Tuning a minibinder against a 4Fe-4S dicluster protein

The target is a 4Fe-4S dicluster domain-containing protein, or possibly one domain of it, from a Chloroflexota bacterium.

Target sequence: MTSQCSHAAVEGSAGTGATHPARPRASAGAITITINHEWCKGCYICVSVCPRDVLAIDESTWTGRFHPVIVAHAENCALCRHCELLCPDLAIEVLAEA

The starting binder is a helical protein of 76 residues: PQNFTENIIRKARKYMRDFNQKIRKNARKNRGDLLELFEDFFREIRQDPDLKAYFKGLSDEEILRVLRSIMRRLRQ

The site on the target includes helical residues I45, V49, H82, E84, L85 and L86, loop residues W39, R81, P88, D89 and L90, and strand residues I92 and E93. All structures and outcomes here are computed, with nothing measured in a laboratory. Each mutant carries replacements in the binder and is compared with the parent, the best design so far.

Problem. The first helix takes R to Y at position 24, where arginine rests on target P88 and forms a salt bridge with D89. Which binds more tightly, mutant or parent?

Solution. Neither; they are predicted to be equivalent, so the parent stays. Tyrosine touches both residues and hydrogen-bonds to D89, which may make up for the lost charge pair.

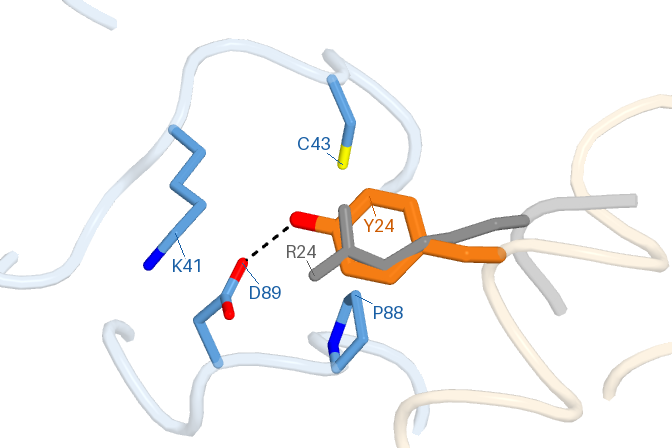
R to Y at position 24 near target P88 and D89, with the old side chain gray, the new one orange and target residues blue. Throughout, dashed lines are the polar contacts of just the one model drawn; the text goes by what most predictions agree on, which may be fewer bonds.

Problem. The fourth helix takes R to K at position 75. Arginine touches target W39, hydrogen-bonds to the D89 backbone and lies near the positive K41. Does the mutant bind more tightly or more loosely?

Solution. It is predicted to bind about as well and is not kept. Lysine preserves the W39 and D89 contacts and adds L90, so either long, positive side chain seems to serve.

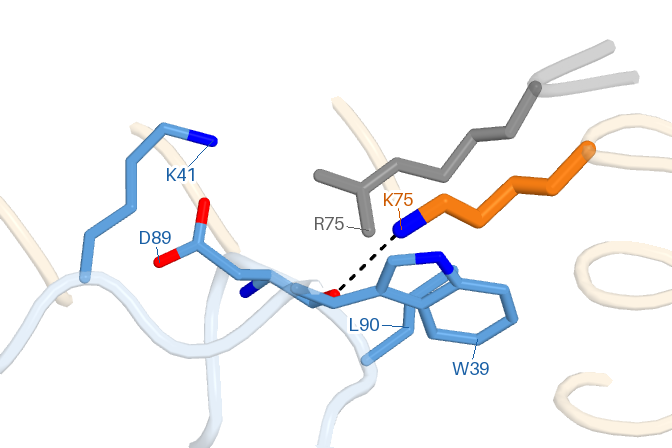
R to K at position 75, with target W39, K41, D89 and L90.

Problem. The same helix takes R to W at position 72, where arginine only grazes target E93. Is the mutant a stronger binder?

Solution. No, it is modelled as equivalent, and arginine stays. The new ring lies against target W39, apparently too peripheral a contact to matter.

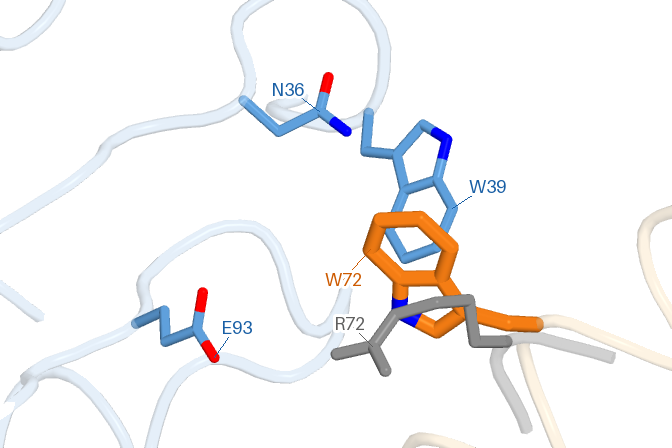
R to W at position 72, with target N36, W39 and E93.

Problem. The second helix takes L to T at position 34, where leucine touches target V49. Which is the tighter binder?

Solution. The parent, by prediction. The mutant yields no reliable bound structure, so its contacts are unknown. Threonine is shorter, more polar and less suited to helices, any of which could hurt here.

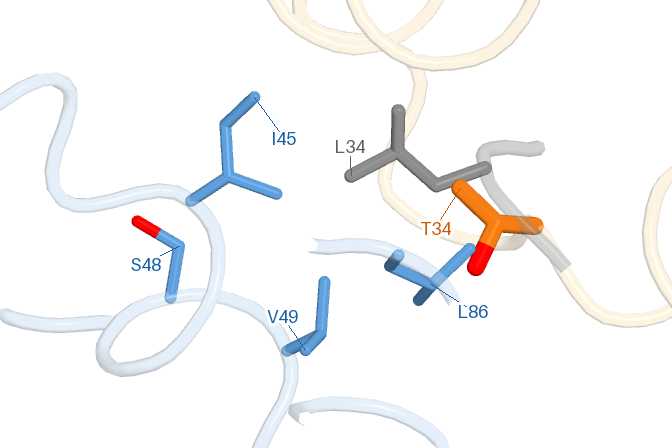
L to T at position 34, with target I45, S48, V49 and L86.

Problem. One mutant combines F to Y at position 19, N to S at position 30, F to M at position 38 and R to K at position 75. Binder F19 touches target L86, F38 touches H82, L85 and L86, and R75 meets W39 and D89. N30, in a loop, has no lasting contact. Does binding tighten or loosen?

Solution. Predicted binding is far tighter, and this becomes the parent. Y19 hydrogen-bonds to the backbone of target L85, M38 lies on L85 and L86, K75 keeps W39, and S30 still makes no stable contact. The added hydroxyl and flexible methionine are plausible contributors, but no replacement can be credited separately, and lysine alone made little difference earlier.

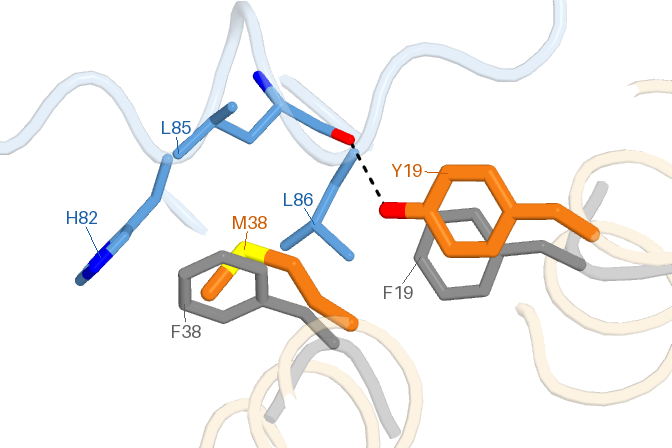
F to Y at position 19 and F to M at position 38, with target H82, L85 and L86.

Problem. The fourth helix takes R to H at position 65, where arginine pairs with target E93 but sits near the positive R81. Is the mutant stronger?

Solution. No, it is computed to be equivalent and is set aside. Histidine holds no lasting contact, so losing an attraction and a repulsion together may cancel out.

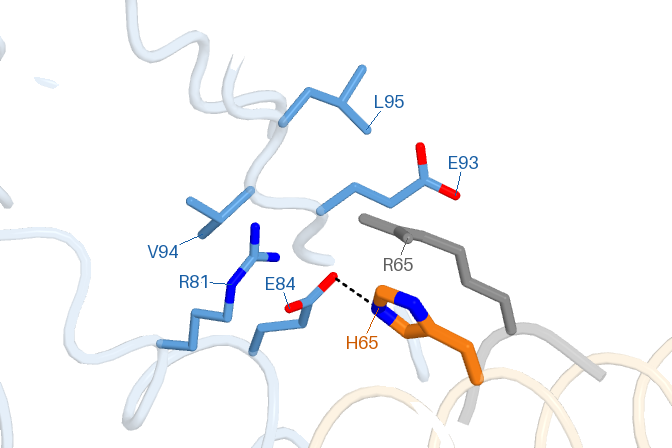
R to H at position 65, with target R81, E84 and E93.

Problem. The same helix takes R to M at position 68. Arginine touches target W39 and L90 and hydrogen-bonds to the backbone of L90 and I92. Which design binds more tightly?

Solution. Neither, in the prediction, and arginine stays. Methionine keeps only the L90 contact, suggesting that nonpolar packing can stand in for those hydrogen bonds.

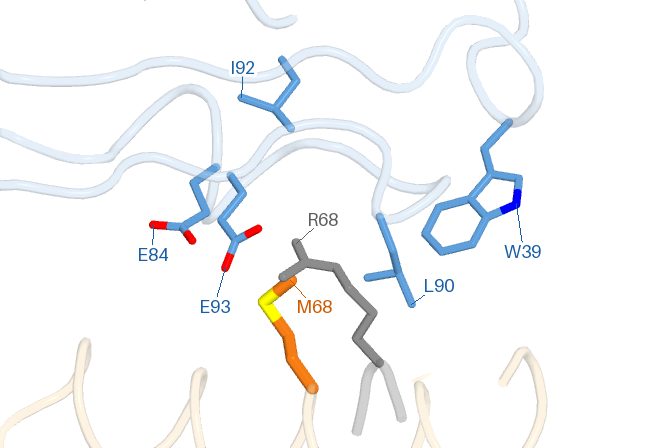
R to M at position 68, with target W39, L90 and I92.

Problem. The next mutant has R to I at position 65, replacing the arginine near target R81 and E93. Is binding tighter or looser?

Solution. It is predicted to be much the same, and the parent stands. Like histidine, isoleucine does not engage the target, so this position seems to contribute little overall.

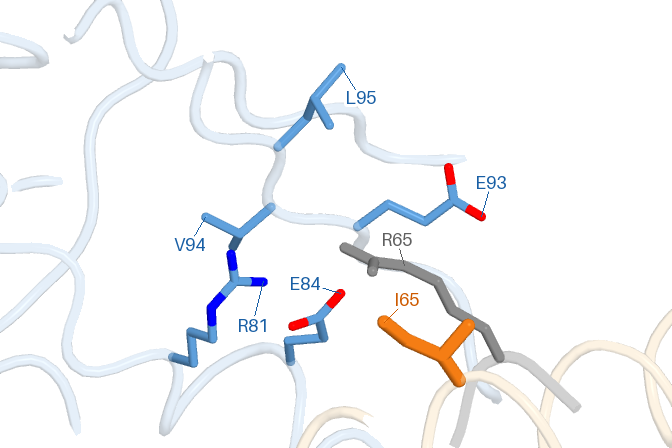
R to I at position 65, with target R81, E84 and E93.

Problem. The second helix takes M to L at position 38, where methionine lies on target L85 and L86. Is the mutant stronger?

Solution. No, it is predicted to be weaker, so methionine stays. Leucine touches the same residues, but the binder's E61 loses its salt bridge to target R81 and its L64 leaves target L90. Perhaps a branched side chain fits less easily here.

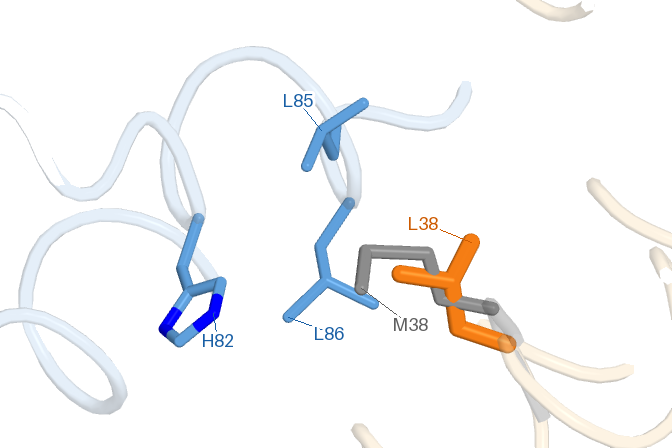
M to L at position 38, with target H82, L85 and L86.

Problem. The first helix takes I to L at position 23, where isoleucine touches target P88. Which binds more tightly?

Solution. The mutant is predicted to, and it becomes the parent. Leucine reaches target L86 as well as P88, while binder R24 gains a hydrogen bond to the P88 backbone. Branching farther from the backbone probably suits this nonpolar patch. The contacts lost in the previous mutant vanish here too, so they hardly explain its result.

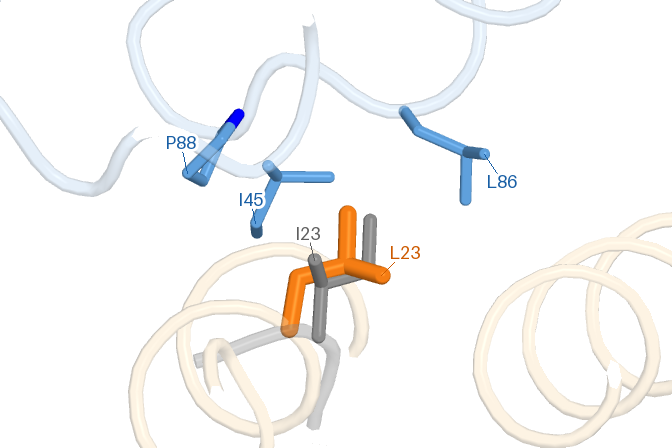
I to L at position 23, with target I45, L86 and P88.

Problem. A binder loop takes A to H at position 27, where alanine touches target I45. Does this tighten or loosen binding?

Solution. Neither; modelled binding is about the same, and alanine stays. Histidine touches both I45 and C43, so there seems to be room here but little to gain.

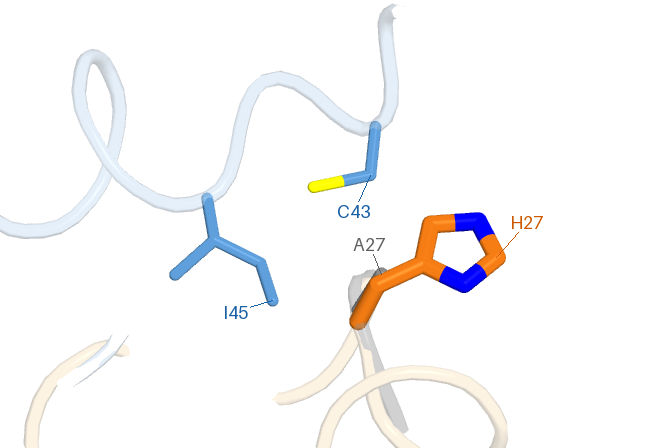
A to H at position 27, with target C43 and I45.

Problem. The fourth helix takes R to Q at position 72, where arginine now rests on target W39. Is the mutant stronger?

Solution. No, it is predicted to be equivalent and is not kept. Glutamine also rests on W39, suggesting that the charge is dispensable.

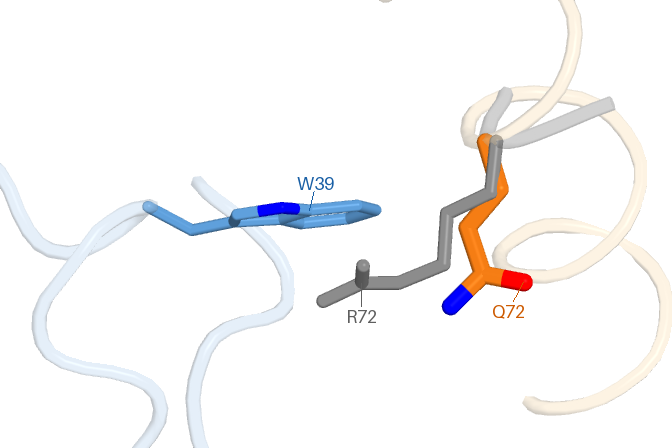
R to Q at position 72 beside target W39, with the old binder laid onto the new pose.

Problem. The first helix takes L to Y at position 23, where leucine meets target L86 and P88. Which design binds more tightly?

Solution. The parent, by a large predicted margin. Tyrosine keeps only L86, and binder R24 loses its hydrogen bond to the P88 backbone. The ring is probably too bulky for a space that accommodates isoleucine or leucine.

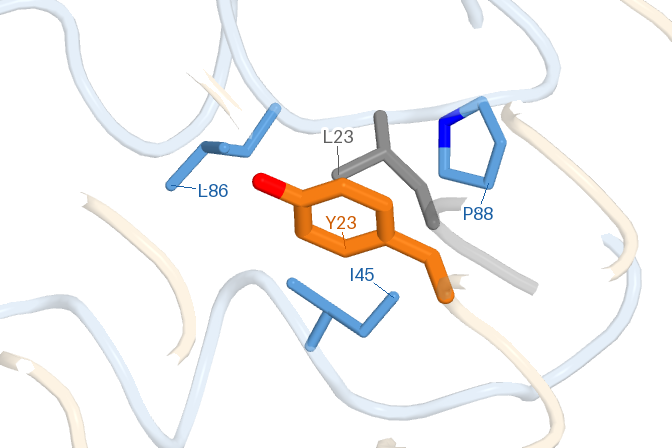
L to Y at position 23, with target I45, L86 and P88.

Problem. The same helix takes N to H at position 20. Asparagine touches target P88 and hydrogen-bonds to its backbone. Is binding tighter or looser?

Solution. Tighter, by prediction, making this the parent. Histidine keeps both interactions and also reaches target L90. Its ring likely adds packing surface while still donating the hydrogen bond.

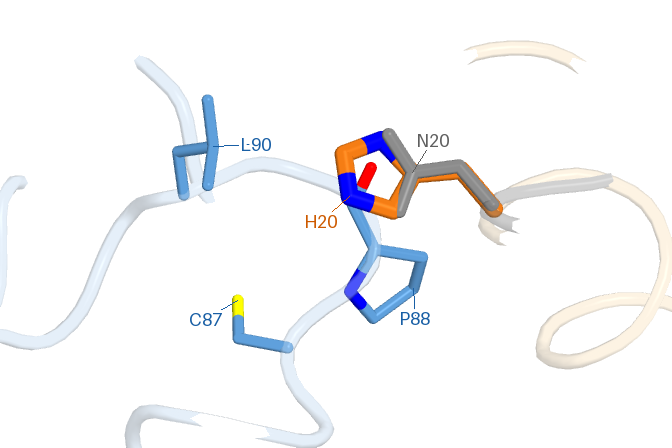
N to H at position 20, with target C87, P88 and L90.

Problem. The second helix takes F to W at position 42, where phenylalanine touches target L85. Is the mutant stronger?

Solution. No, it is computed to be weaker and is dropped. Tryptophan still touches L85, while binder M16 loses target L90. The larger ring may crowd its neighbours.

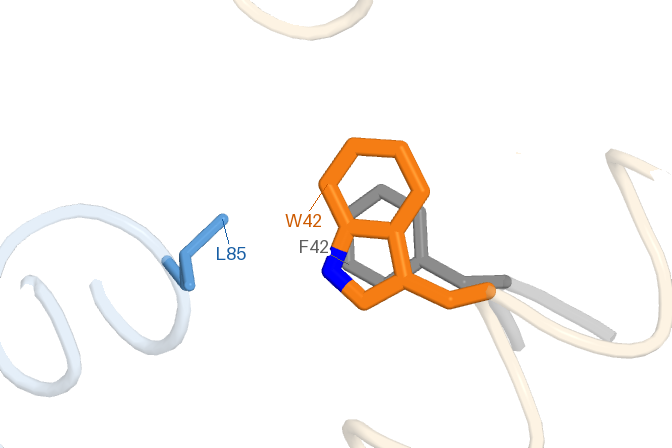
F to W at position 42, with target L85.

Problem. Another mutant has F to I at position 42, replacing the same ring on target L85. Which binds more tightly, mutant or parent?

Solution. The mutant is predicted to, and it becomes the parent. Isoleucine has no lasting target contact, and the M16 contact is lost again, so neither explains the gain. Binder E61 pairs with target R81, and binder R68 hydrogen-bonds to the E84 backbone. Less bulk may let the helices settle better, consistent with the tryptophan result.

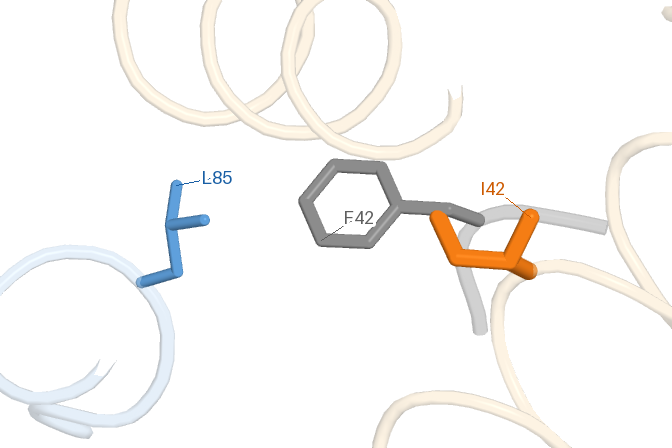
F to I at position 42, with target L85.

Problem. The fourth helix takes R to A at position 72. Arginine now touches target W39 and L90, hydrogen-bonds to the L90 backbone and forms a salt bridge with E93. Does binding tighten or loosen?

Solution. Neither; it is predicted to hold about level, and the parent stays. Alanine only brushes L90, while binder K75 gains a hydrogen bond to the target D89 backbone. As with tryptophan and glutamine, side-chain identity seems to matter little here.

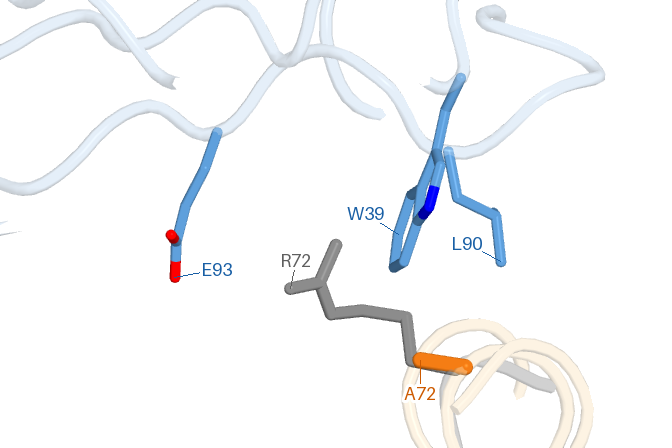
R to A at position 72, with target W39, L90 and E93.

The best design carries Y19, H20, L23, S30, M38, I42 and K75. It has a confidently modelled interface and is predicted to bind far more tightly than the start.

Final sequence: PQNFTENIIRKARKYMRDYHQKLRKNARKSRGDLLELMEDFIREIRQDPDLKAYFKGLSDEEILRVLRSIMRRLKQ

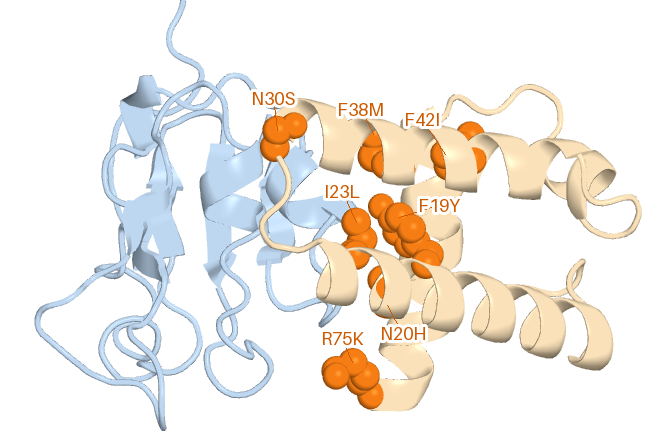
The final complex, with the target pale blue, the binder pale orange and side chains that differ from the start as orange spheres.

The predictions favor a binder that fits closely over target L85, L86, P88 and L90 and hydrogen-bonds to the backbone there. On the binder, that means leucine at 23, methionine rather than leucine at 38, and a ring that can donate a hydrogen bond, histidine, at 20. Tyrosine at 19 suits this pattern, though it is never tested alone. The predictions also favor keeping leucine at 34, against target V49, and using the smaller isoleucine at 42. They argue against tyrosine at 23, tryptophan at 42 and threonine at 34. Positions 24, 27, 65, 68, 72 and 75 tolerate the single replacements tried, so shape over the nonpolar patch appears to count for more than the charged contacts around it.